Designing a minibinder against a bacterial KTSC domain-containing protein

Target sequence: MLLKRVVQLDDNGVEDVIEAIYDSSNLLKTTYLPKQQILYIYFKKGVVYSYYNVDKAVYTEFETAESQGTYHNKNFKNNNKYPYSKEFKMLNFEIQNINEEIEEALKNKLSQSNNG

Starting binder sequence: MLPQSTLDELRAEYEKMAARYRALPSAEAKGRVATAMRVLGGLSERRGQRNGVEVFEEVFATLDQ

Predicted complex (target, then binder):
């Protein structure tokens, strides 16, 4: 479930970077580069994979899916349409920072749901 | 501000990616690693971790040397 998204624009006002964090059993975060059509997925164990040729319509389907983990397994994994690479593994502090951001987003969502 | 031991680990992580960049034979393959390095460096920038951003910039600058 999408918790929070942040968009960075280039100098011409075009979407350059879309970052999102999720409440998911399998993944923490994504970084999507619309111009390059590259989706970086940050898995809970700290490994970050890139998927290439991900057009914005497909990224939007992933971002809004009920389960990002299920969407990934059904649509990206083992699919020749989306070549992939294992890019890096995050350090523990980097994983912890993302988990803290997720916890903060969950608390804000609960506050809004409870009609304060 | 990140502690020095964390900065040392972070520098080592960036240096591994820099080594991968240098080992690749084509500009296209190198460019993919450089893009991934910018994504990784963005983790410090998004968190406002200035000394982490400085470490990223130092290592990234060595790619063209």

All structures and binding outcomes here are computed predictions, untested by experiment.

We begin with the starting binder as our working design. V39, in its second helix, rests against T31 and Y40 on the target's strands. How does V39N look for binding?

Result: Very poor; predicted binding deteriorates sharply. The variant has no reliable placement on the target. Asparagine is close to valine in size, but its amide needs hydrogen-bond partners and probably suits this spot less well than a nonpolar group. We keep valine.

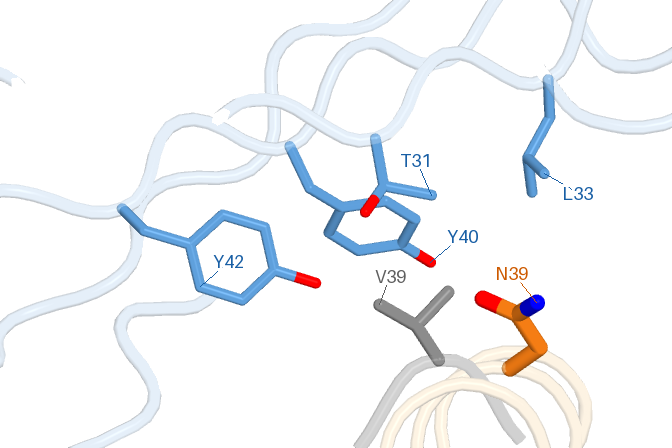
V39N beside target T31, L33, Y40 and Y42, with the old side chain gray, the new one orange and the target's residues blue. Here and below, any dashes link polar atoms that lie close in one sampled model; the discussion ignores those that don't recur across predictions.

E13, in the binder's first helix, touches target L91 and lies near the like charge of target E94. Does E13W weaken or strengthen the association?

Result: It weakens the predicted association greatly. The tryptophan does reach target F88, M90 and L91, but binder M17, A36 and L43 lose their respective contacts with target F88, E87 and E94. The large ring seems to make room for itself at its neighbors' expense, and we set it aside.

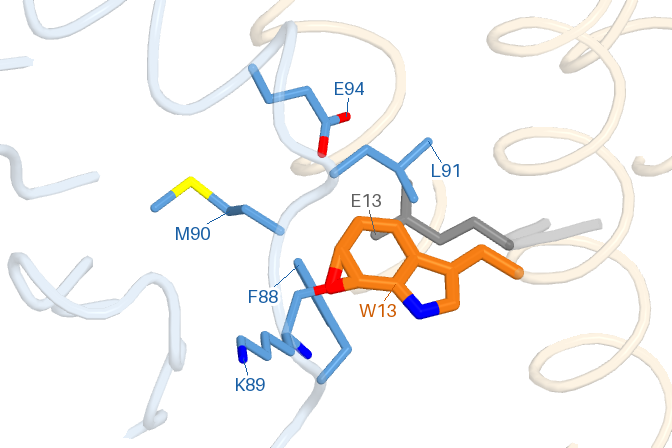
E13W with target F88, K89, M90, L91 and E94.

One turn along that helix, binder M17 lies against target F88. Is the M17F variant a stronger binder?

Result: No, it is predicted to be much weaker, and no dependable bound structure emerges. Two aromatic rings can pack well together, but a rigid phenylalanine may not fit where a flexible methionine does. Methionine stays.

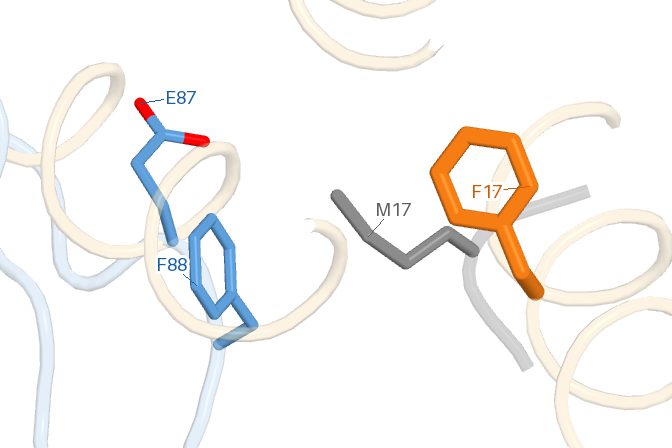
M17F, laid onto the earlier design's pose, near target E87 and F88.

In the binder's second helix, A36 touches target E87, while L43 nestles against target Y42, M90 and E94. How do A36L and L43E together look for binding?

Result: Very poor; modelled binding falls steeply, and the binder's position becomes uncertain. Glutamate would put a negative charge among nonpolar groups and beside target E94, while leucine may crowd the space alanine occupies. Either could be responsible, and neither is kept.

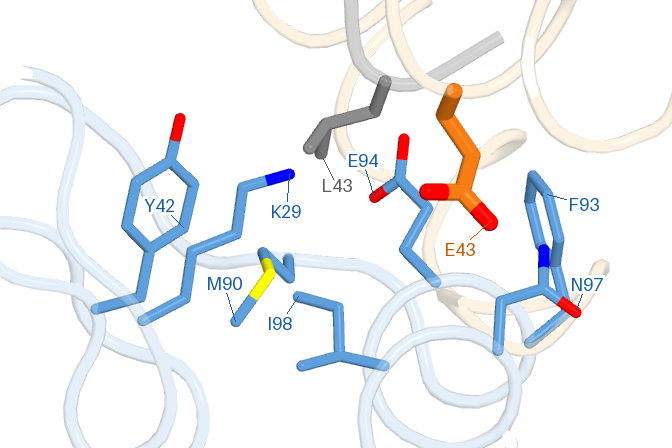
L43E, laid onto the earlier design's pose, with target K29, Y42, M90, F93, E94, N97 and I98.

Consider binder A36 alone, with its methyl group against target E87. Does A36I weaken or strengthen the association?

Result: It weakens it in the prediction. Isoleucine touches target Y40, E87 and F88, and the binder shifts, forming hydrogen bonds from its E13, R20 and Y21 to the target's K86 to K89 stretch. Meanwhile binder T6 and L10 leave target F93, and binder V39 leaves target T31. The new bonds apparently fail to repay the lost packing, so alanine remains.

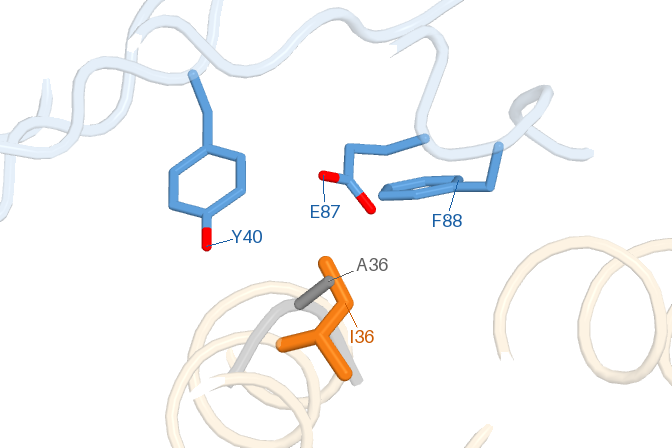
A36I with target Y40, E87 and F88.

T6, early in the binder's first helix, leans on target F93, and binder E13 sits by target L91 and E94. Is the variant with T6I and E13W a stronger binder?

Result: No, it is expected to be far weaker, with no convincing bound arrangement. Tryptophan alone was already damaging, so we learn that isoleucine does not rescue it, but little about T6I itself. Both are dropped.

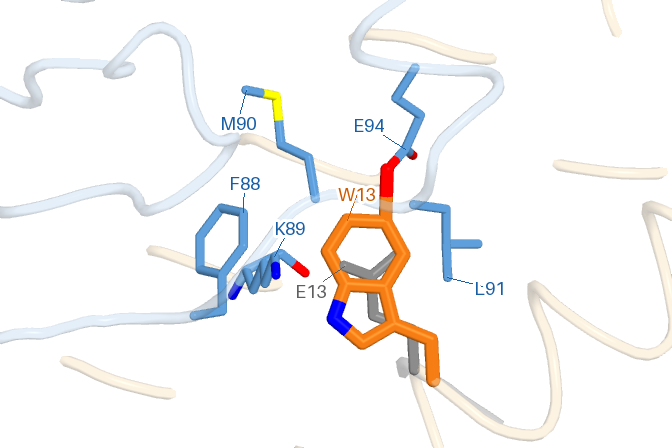
E13W from the paired replacement, with target F88, K89, M90, L91 and E94.

R32, in the binder's second helix, lies against target Y52. How does R32T look for binding?

Result: Very poor; computed binding deteriorates badly, and the complex cannot be placed with confidence. Arginine's long side chain can lie along an aromatic ring. Threonine may be too short to do so, and its branching near the backbone is less suited to a helix. We retain arginine.

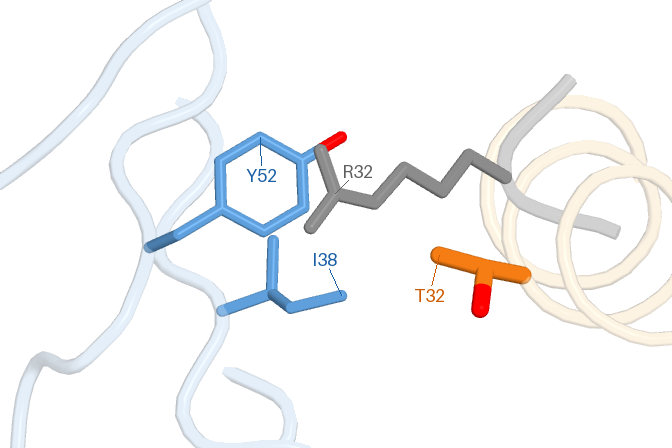
R32T with target I38 and Y52.

Return to binder E13, touching target L91 with its negative charge close to target E94. Does E13D weaken or strengthen the association?

Result: It strengthens the predicted association. Aspartate still touches L91, but being one carbon shorter, it no longer holds its charge close to E94. The likely benefit is less repulsion without added bulk. Tryptophan removed that repulsion too, but disturbed the surrounding contacts. E13D joins the working design.

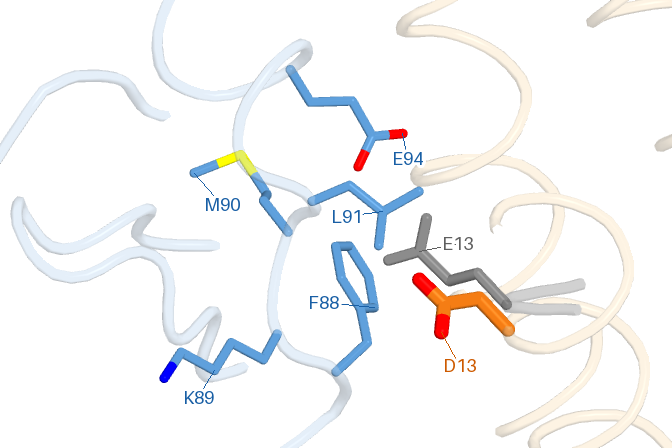
E13D with target F88, K89, M90, L91 and E94.

In the loop after the binder's second helix, R47 now touches target N97 and E101 and forms salt bridges with E100 and E101. Binder Q49 only grazes target F93 and N97. Is the variant with R47Q and Q49G a stronger binder?

Result: No, predicted binding is much weaker, and no trustworthy pose is found. Glutamine gives up the positive charge facing an acidic helix, and glycine may loosen the loop. We cannot separate the two effects, and we take neither replacement.

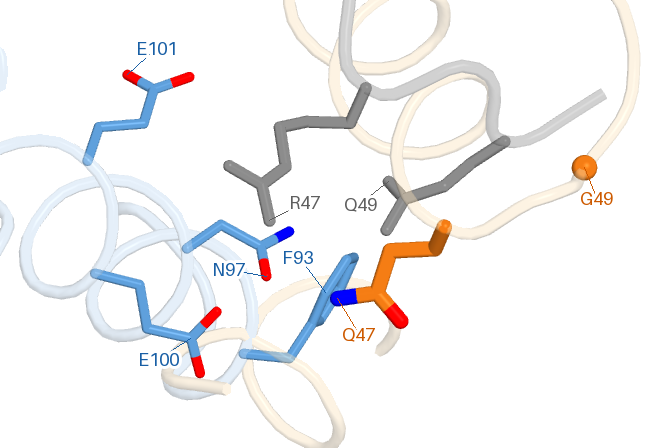
R47Q and Q49G, laid onto the earlier design's pose, with target F93, N97, E100 and E101.

L2, in the loop that starts the binder, packs against target F93. How does L2I look for binding?

Result: Very poor; predicted binding drops sharply, leaving the binder without a well-defined position. Isoleucine has the same atoms as leucine, branched differently. Shape may matter beside F93, but the contacts do not explain so large an effect. Leucine stays.

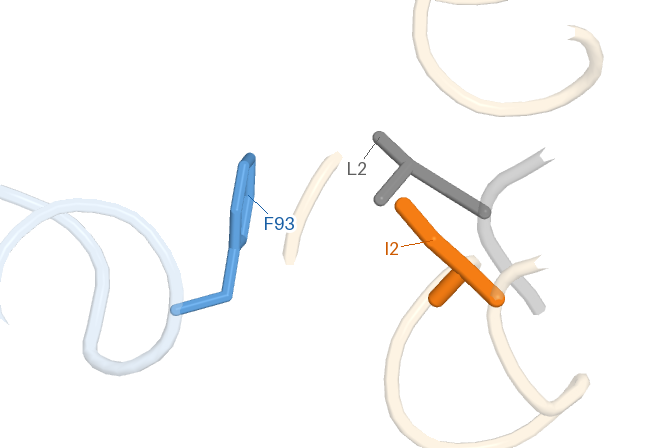
L2I beside target F93.

Back in the binder's second helix, R32 meets target Y52 and L40 meets target F88. Do R32Y and L40R together weaken or strengthen the association?

Result: They strengthen it in the model. Tyrosine keeps the Y52 contact and adds target I38. Arginine still packs against F88 and forms a salt bridge with target E94. Binder L43 gains target F88 and I98, plus a hydrogen bond from its backbone to target N97, although binder R46 leaves target E19 and binder R47 leaves N97. Broader packing and charge pairing may both help, but neither replacement can claim the credit alone. Both enter the working design, alongside E13D.

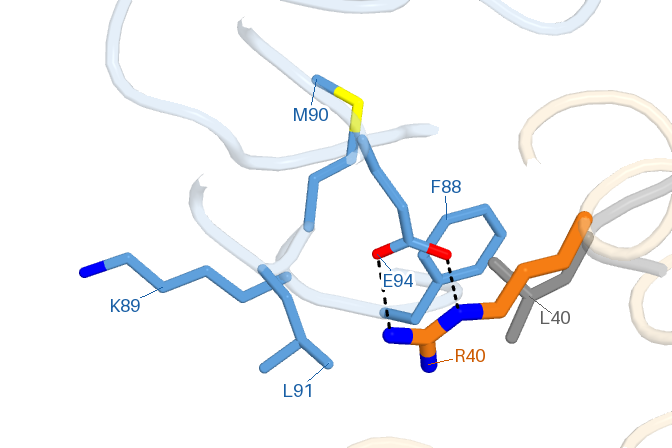
L40R with target F88, K89, M90, L91 and E94.

L10, in the binder's first helix, touches target L91 and F93. Binder Q49, in the loop, now packs against target F93 and hydrogen-bonds to N97. Is the variant with L10P and Q49N a stronger binder?

Result: No, it is predicted to be far weaker, with no reliable bound structure. Proline lacks the backbone hydrogen a helix needs, making it the natural suspect, but the shorter asparagine might also fall short of N97. Both are discarded.

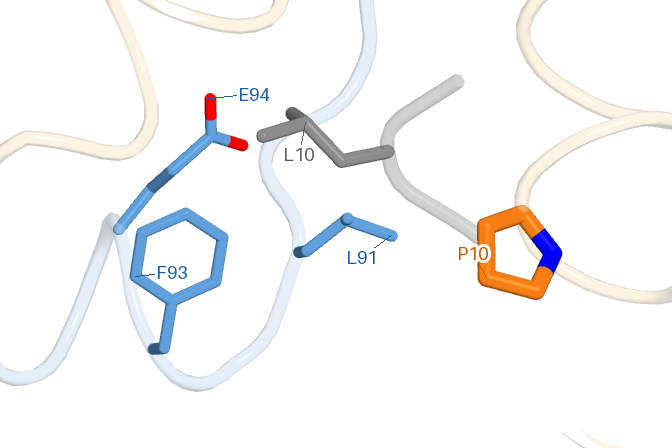
L10P, laid onto the earlier design's pose, with target L91, F93 and E94.

Binder L43 is now surrounded by target K29, Y42, F88, M90, E94 and I98, with its backbone bonded to N97. Binder R46, in the loop, touches N97 and forms salt bridges with target E100 and E104. How do L43F and R46K look for binding?

Result: Poor; expected binding deteriorates. Phenylalanine loses F88, I98 and the backbone hydrogen bond. Lysine pairs only with target E101, while binder R47 takes over N97 and E100. The ring may fit less snugly than leucine, and lysine may bridge two acids less readily than arginine, though their shares are unknown. The working design stands.

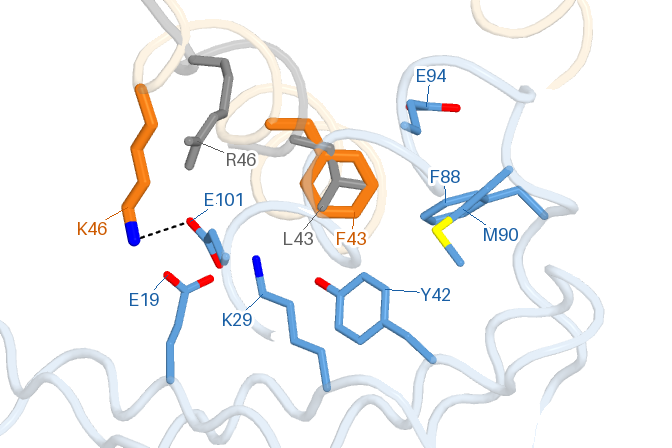
L43F and R46K with target E19, K29, Y42, F88, M90, E94 and E101.

E9, in the binder's first helix, touches target L91, and binder Y32 covers target I38 and Y52. Do E9T and Y32L together weaken or strengthen the association?

Result: They do neither; predicted binding is about the same. Threonine still touches L91, and leucine keeps Y52 but lets go of I38. Unless the two effects cancel, the I38 contact looks dispensable. Arginine, tyrosine and leucine all reach Y52 from position 32, which suggests that threonine's trouble there was its length or shape. With no gain, neither replacement is adopted.

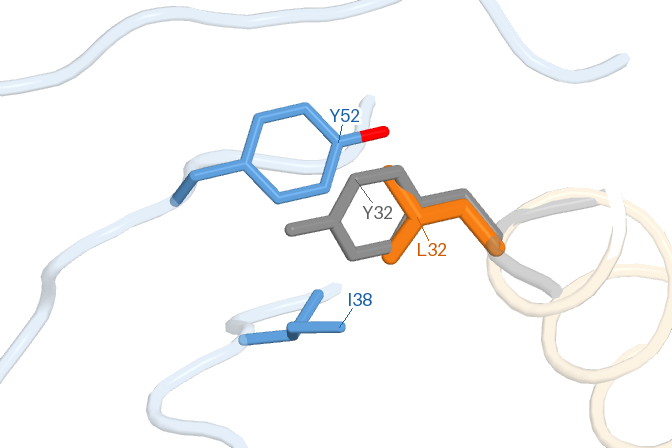
Y32L with target I38 and Y52.

Binder M17, in the first helix, by now only brushes target E87 and F88. Is the M17L variant a stronger binder?

Result: No, it is predicted to bind about as well. Leucine just skims E87, and binder L43 loses its contact with target F88. This position seems to accept a medium aliphatic side chain, whereas phenylalanine, tried in the starting design, may have been too bulky. We keep methionine.

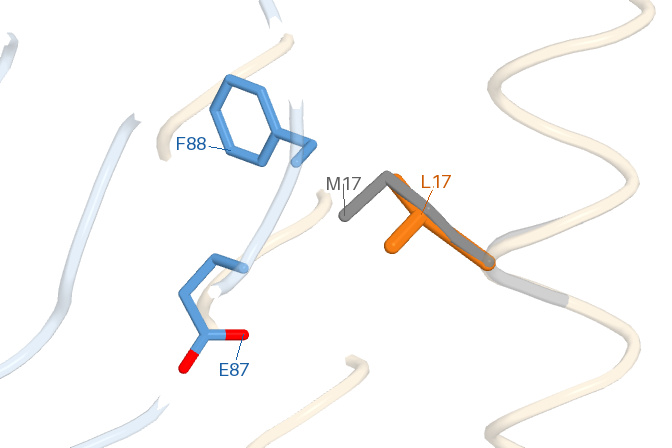
M17L near target E87 and F88.

Take binder E9 by itself, resting against target L91. How does E9H look for binding?

Result: Unremarkable, with modelled binding essentially unchanged. Histidine touches L91 just as glutamate and threonine do, so this contact probably depends little on charge. Glutamate stays.

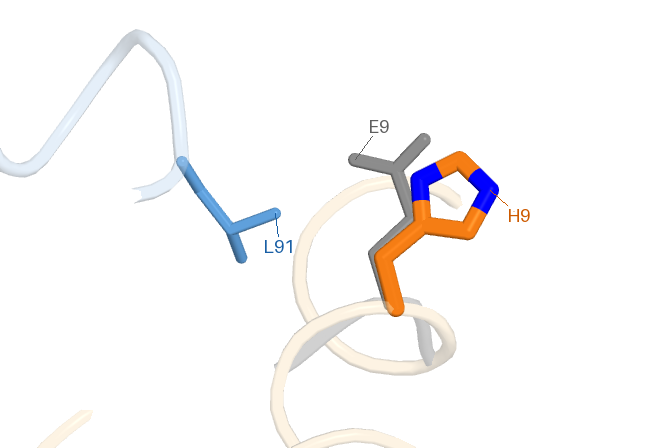
E9H beside target L91.

The best design overall carries E13D, R32Y and L40R. Its interface is predicted with confidence, and its computed binding is better than that of the starting binder.

Final binder sequence: MLPQSTLDELRADYEKMAARYRALPSAEAKGYVATAMRVRGGLSERRGQRNGVEVFEEVFATLDQ

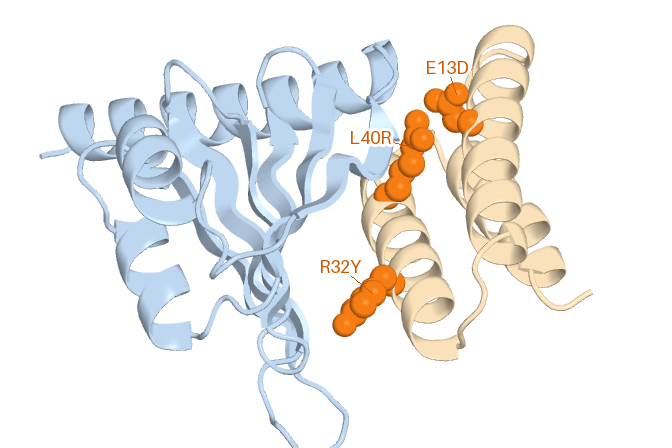
The whole final complex, with the target pale blue, the binder pale orange and the side chains that differ from the start as orange spheres.

What, then, does this target want from a binder? The predictions favor closely fitted, largely nonpolar packing. Binder L2, T6 and L10 gather around target F93, with L10 also covering L91. Binder V39 lies on target T31 and Y40, and leucine at binder position 43 makes the broadest contact, including target Y42, M90 and I98. Position 36 does best as a small alanine, while position 32 seems to need enough length to reach target Y52.

The predictions also favor positive charge facing the target's acids: binder R20 with E87, R40 with E94, and R46 with E100 and E104. Binder Q49 adds a hydrogen bond to target N97, and a short aspartate at binder position 13 keeps its charge clear of target E94. Binder position 9 looks tolerant, and 17 accepts methionine or leucine.

The predictions argue against large rings at binder positions 13 and 17, isoleucine at 2 or 36, threonine at 32 and asparagine at 39. Proline at 10, glutamate or phenylalanine at 43, and shorter side chains at 46, 47 and 49 are also suspect, though they appear only in paired replacements. Above all, the models favor new contacts that leave the existing packing in place.